Designing a minibinder against a TfoX family protein

A phenylalanine sits in a loop of the target, a TfoX family protein from Actinomycetes, beside strands bearing methionines and arginines. A script tried mutations in a 67-residue minibinder against this site, each time starting from the best design so far. All structures and binding outcomes here were computed, not measured.

Target: MTMGNSDVVERIRDALHTGRTVREVRMFGGQCFMVDEKLLLGVMKDGALLVRTNPENGDDLLAVDGAKQAEMGAGRSMGPSWVSVAPEAVATEEALQFWMDEALAYNATITDR

Starting binder: SEEEEEEFAPGGFFSENDEELYREAESFFEEDGLQEELEEFRRLIKKGKSKRSLYLFVWRVFKRRFL

Predicted complex (target, then binder):
Amino acid sequence: MTMGNSDVVERIRDALHTGRTVREVRMFGGQCFMVDEKLLLGVMKDGALLVRTNPENGDDLLAVDGAKQAEMGAGRSMGPSWVSVAPEAVATEEALQFWMDEALAYNATITDR
Amino acid sequence: SEEEEEEFAPGGFFSENDEELYREAESFFEEDGLQEELEEFRRLIKKGKSKRSLYLFVWRVFKRRFL
């Protein structure tokens, strides 16, 4: 049997294991990853990634295959800093690393004072 | 910011399983030492507040803490 967590959660843990203050919080049925006390990204109940990104990159990021504007409730956009990424769009290590890099870059700007 | 926000994000933040919300929120409040928030959450549950009200309370605390 595989472990009880999804493959992508363990892959995210591996990507974050060096040199960072990382905390995981289970909330809203998903697994949220905090870096330096700020939400980096979450793995949602349906397996999609909710990625916190630089809003200046929003249009470019929404053009990536499998990415869409994250919504809060009935079609209400969460704004350009929030991208929902389909689980199949992060199946490769390369694709996951792309989204991790975007999230970490933004996270550094909001924790850098 | 209206009680009309029944779904917060893809993947169903708003779920039929209230026990999952209660367990996850209380665990977080306890672990983070958010004692005032924990007591208020429990008070809201005891008063029989709606699922939407409880979700909004938890969401507000989460935003303040991590966003």

That phenylalanine is the target's F28. At the start, the binder met it with F13 from a long loop and with Y55, V58, W59 and F62 from helix 3, while acidic residues on helix 1 paired with the target's R23, R26 and K45.

Trial 1. The predicted effect of G11S on binding was neutral. In the binder's long loop, G11 had no lasting contact, whereas serine hydrogen-bonded to the backbone of the target's E71. The new bonding brought no evident benefit, and glycine stayed.

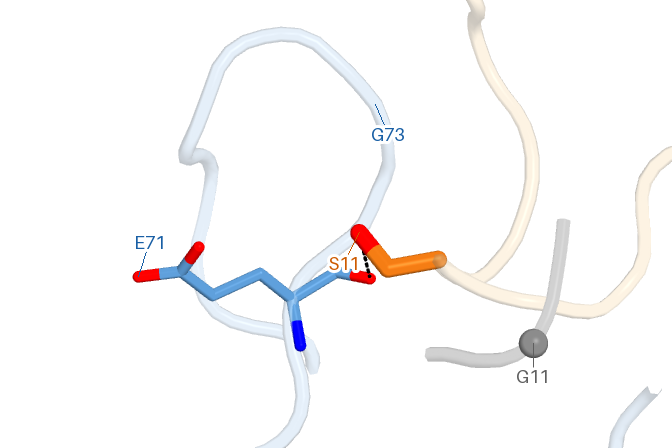
G11S near the target's E71 and G73, with the old side chain in gray, the new in orange and target residues in blue. These views use one predicted model apiece and draw its polar contacts as dashes; the discussion ignores those that don't recur across predictions.

Trial 2. Next came F62I/L67F, which was predicted to reduce binding. On helix 3, F62 had lain against the target's M27, F28, C32 and M34, while the terminal L67 met L39, R52 and W82. The variant could not be placed reliably and was dropped. Isoleucine may cover that hydrophobic patch less well than a ring, but the mutations were not separated.

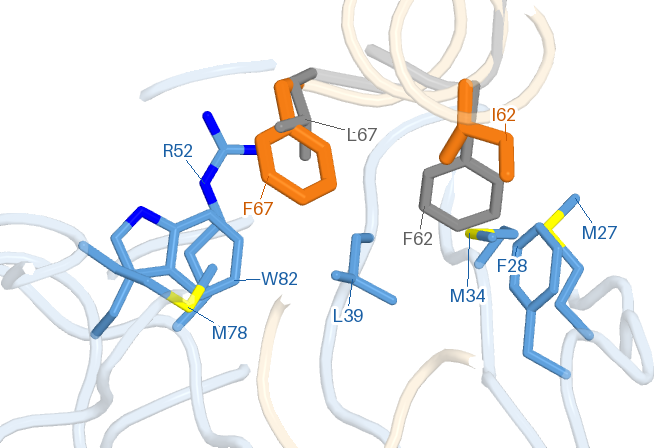
F62I/L67F with the target's M27, F28, M34, L39, R52, M78 and W82.

Trial 3. With E24D, binding was predicted to be better. The shorter acid on helix 1 still touched the target's R26 and M27 and kept its salt bridge to R26, but gave up hydrogen bonds to the backbone of target F28 and G29. The contacts did not explain the gain. D24 was carried forward.

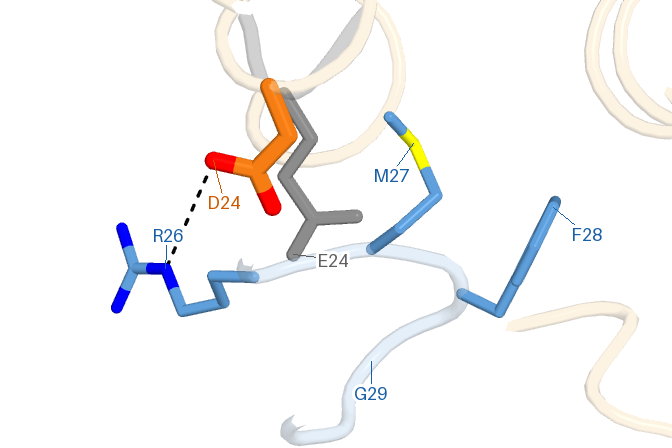
E24D beside the target's R26, M27, F28 and G29.

Trial 4. The model suggested that F8N left affinity where it was. F8, in the long loop, had only grazed the target's M72 and G73, and asparagine found no regular partner. There was apparently little to lose at this stage, and F8 stayed.

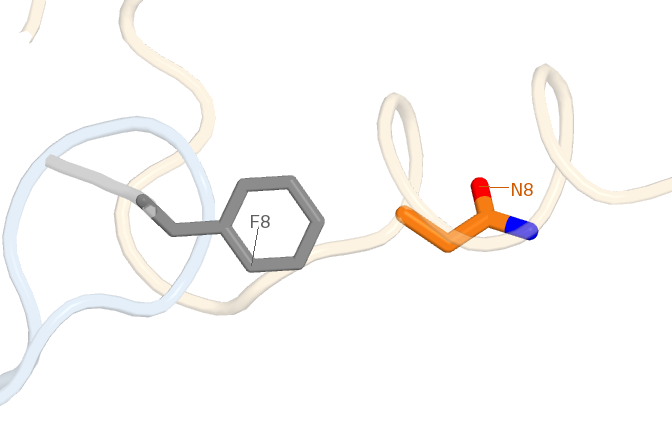
F8N, with no target residue near enough to draw.

Trial 5. For R65L, expected binding was on par with the best design so far. On helix 3, R65 had paired with the target's E37 but sat near the like-charged R23; leucine merely brushed E37. Losing an attraction and a repulsion together may have evened out. Arginine remained.

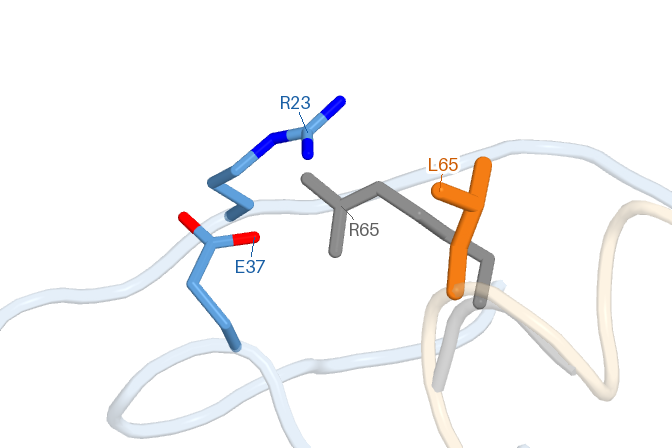
R65L with the target's R23 and E37.

Trial 6. The predicted effect of E20Y/L67K was detrimental. Tyrosine on helix 1 lost E20's salt bridge to the target's R26. Lysine only skimmed the target's E37 and R52, where leucine had nestled against L39, R52 and W82. The pose shifted, and binder F66 lost its backbone bond to L39. A positive charge seems ill suited beside R52, though either mutation could have been responsible. Both were discarded.

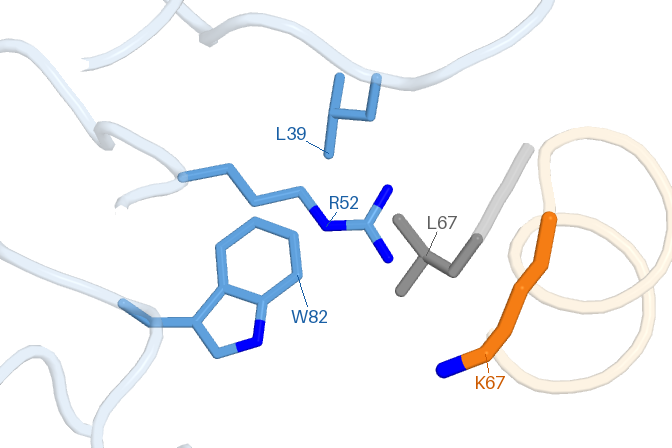
L67K with the target's L39, R52 and W82.

Trial 7. P10M/N17G came next and was predicted to do nothing to binding. Methionine lost P10's contact with the target's M78, and position 17 had no lasting partner before or after. Neither loop position appeared to contribute much, and neither mutation was kept.

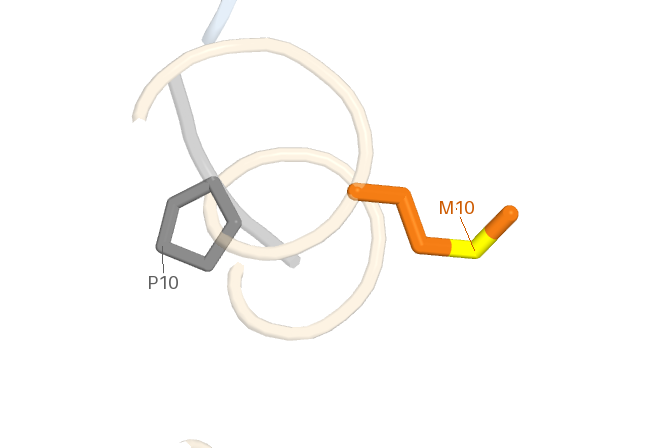
P10M, with no target residue within drawing range.

Trial 8. With R23M in the binder, predicted binding was comparable. This helix 1 arginine had been near the target's R26, and methionine removed the like-charge pairing without adding a contact. The repulsion was probably mild. Arginine was retained.

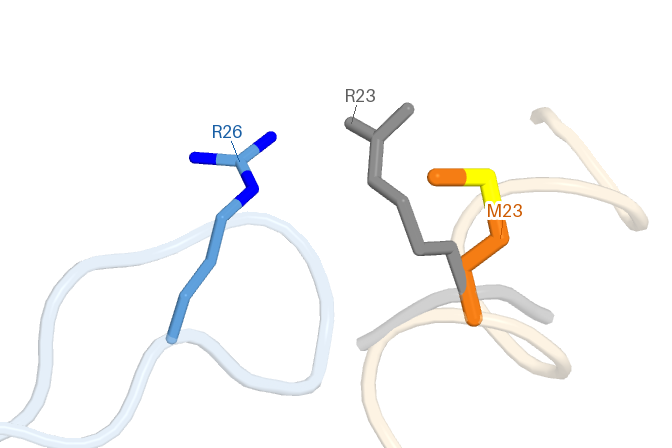
The binder's R23M near the target's R26.

Trial 9. The model suggested that E16A/L67F left affinity higher than before. E16 had had no regular partner, but alanine touched the target's F28 and formed a backbone hydrogen bond with it. F67 lay against the target's L39 and W82, its backbone bonding to K38 and R52. Both nonpolar replacements plausibly suited their surroundings, and both were kept. Accepting F67 here also cast suspicion on F62I in trial 2.

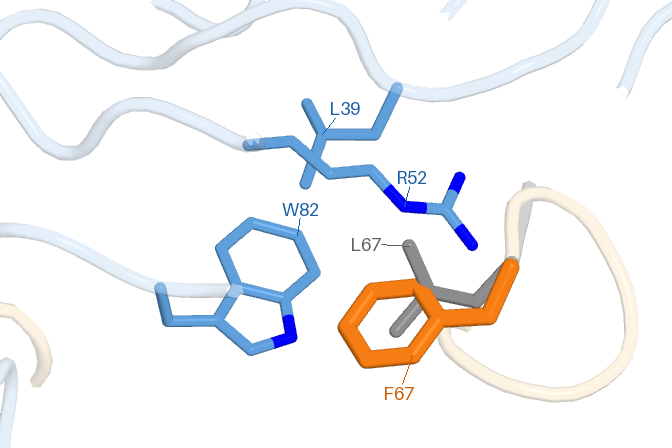
L67F with the target's L39, R52 and W82.

Trial 10. For F13V/A16F, expected binding was stronger than that of the best design so far. F13 had touched the target's F28, C32 and L50; valine instead met A70 and made a backbone bond with E71. F16 rested against target F28, without alanine's backbone bond. Binder F14 also reached the target's M44, and binder L21 reached its F28. The loop seemed to have rearranged its rings around the hydrophobic patch, and the pair was adopted.

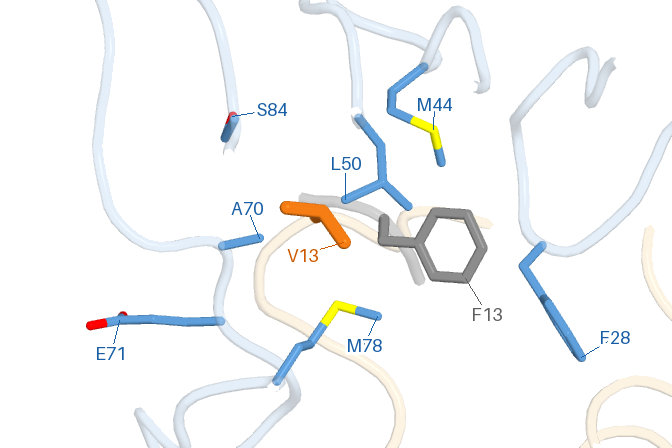
F13V with the target's F28, M44, L50, A70, E71, M78 and S84.

Trial 11. The predicted effect of E20Y/F66L was strongly detrimental. Tyrosine lost E20's salt bridge, by now with the target's K45. At the end of helix 3, leucine kept F66's contact with target M34 and its backbone bond to L39, but lost V25 and the bond to R52. E20Y had now appeared in two unfavorable pairs, though never alone, so the lost charge, the lost ring or both could have mattered. Neither mutation was kept.

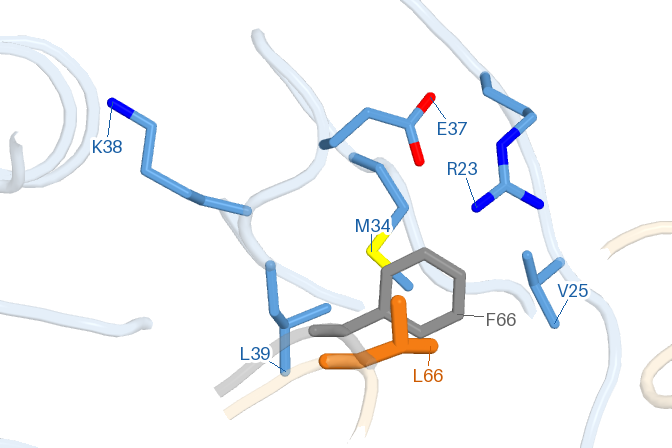
F66L with the target's R23, V25, M34, E37, K38 and L39.

Trial 12. Then came D32S, predicted to enhance binding. On helix 1, a salt bridge to the target's R23 became a hydrogen bond. Farther away, binder F8 reached target F28, and A9 and G11 engaged the target's G73, while a few other contacts lapsed. A small neutral partner apparently sufficed for R23, and the gain may have come from the loop settling differently. S32 was carried forward.

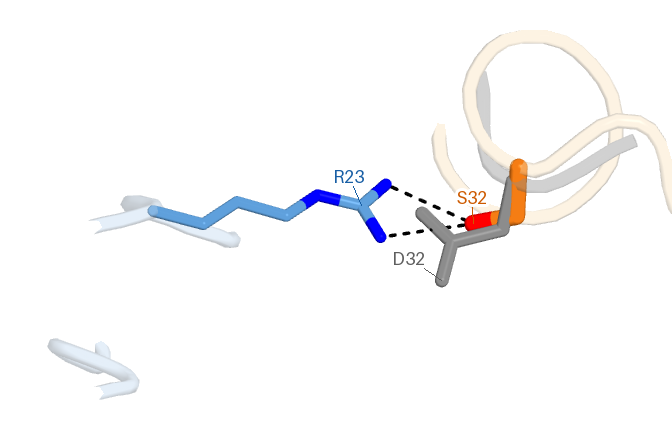
D32S beside the target's R23.

Trial 13. With D24E/V58A, predicted binding was far poorer. Glutamate restored the hydrogen bonds to the backbone of target F28 and G29. On helix 3, alanine still touched target F28 but lost valine's contact with M27. Glutamate had already fared worse than aspartate in trial 3, and thinner coverage of M27 may have added to the cost. The pair was rejected.

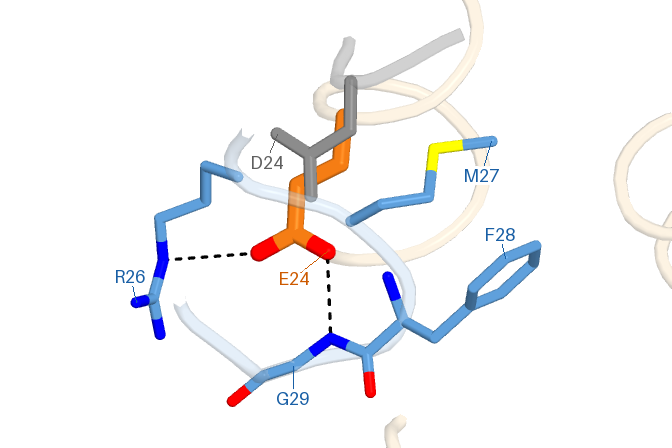
D24E beside the target's R26, M27, F28 and G29.

Trial 14. The model suggested that F16V left affinity much lower than before. Valine still touched the target's F28, but binder F8 lost it, and A9 and G11 let go of the target's G73. Alanine had served here while F13 was present, so the rearranged loop may have come to depend on a large ring at 16. F16 stayed.

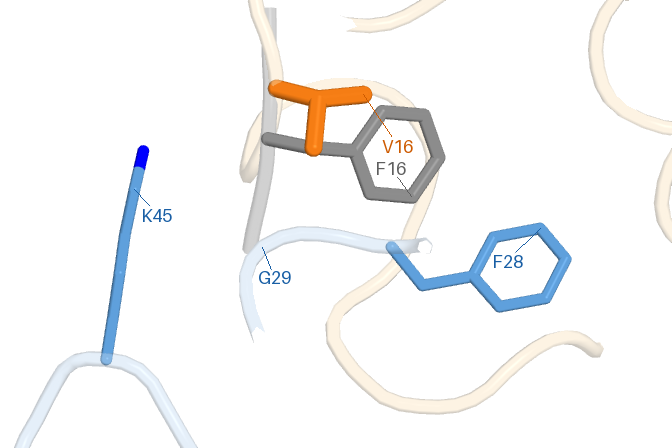
F16V with the target's F28, G29 and K45.

Trial 15. For A25W, expected binding was far weaker than that of the best design so far. On helix 1, alanine had just grazed the target's M27; with tryptophan, no dependable pose emerged. The bulky ring probably had no room, and alanine was kept.

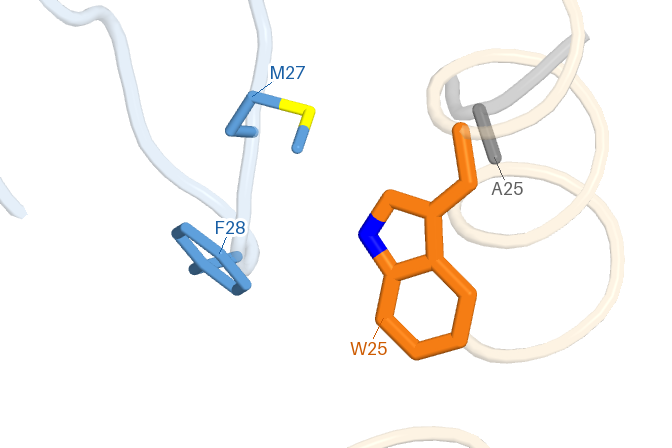
A25W with the target's M27 and F28.

Trial 16. The predicted effect of F14L/R65S was strongly detrimental. In the long loop, F14 had spanned the target's F28, M44, L50, M72 and M78, and leucine held none of them. Serine removed R65's like-charge pairing with target R23 and only brushed E37. Since R65L had been neutral earlier, F14L was the likelier cause, though it was not tested alone. Both were dropped.

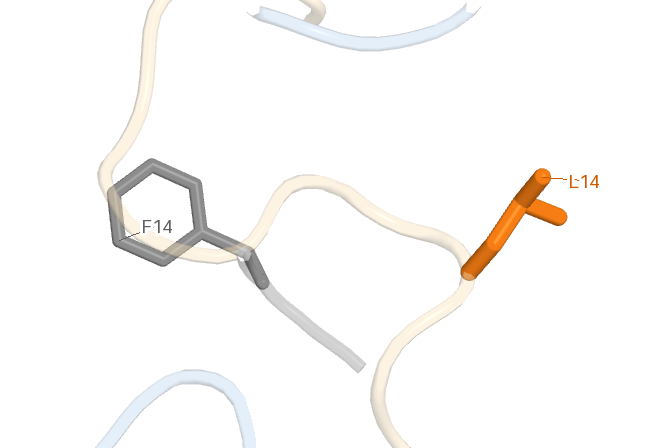
F14L, with no target residue close enough to show.

The best design overall was the one from trial 12, carrying F13V/E16F/E24D/D32S/L67F. It was predicted to bind far better than the start, with a confidently modelled interface.

Final binder: SEEEEEEFAPGGVFSFNDEELYRDAESFFEESGLQEELEEFRRLIKKGKSKRSLYLFVWRVFKRRFF

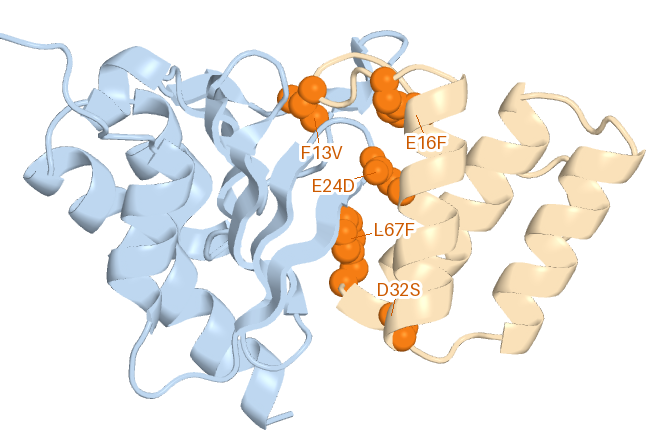
The final complex, with the target in pale blue, the binder in pale orange and side chains that differ from the start as orange spheres.

The predictions favored surrounding the target's F28 and nearby methionines with hydrophobic side chains: phenylalanines at binder positions 14, 16 and 62, and valine at 58. They also favored rings at 66 and 67, facing the target's V25, M34 and W82, with backbone bonds to L39 and R52. Of these positions, only 16 was tested by a single mutation. On helix 1, the preferred partners were aspartate at 24 for the target's R26, serine at 32 for its R23 and, less certainly, glutamate at 20 for its K45.

The predictions argued against bulk at binder position 25, against shrinking the interface rings at 14, 16, 62 and 66, and tentatively against lysine at 67. Simply adding hydrogen bonds or removing nearby like charges brought no predicted gain.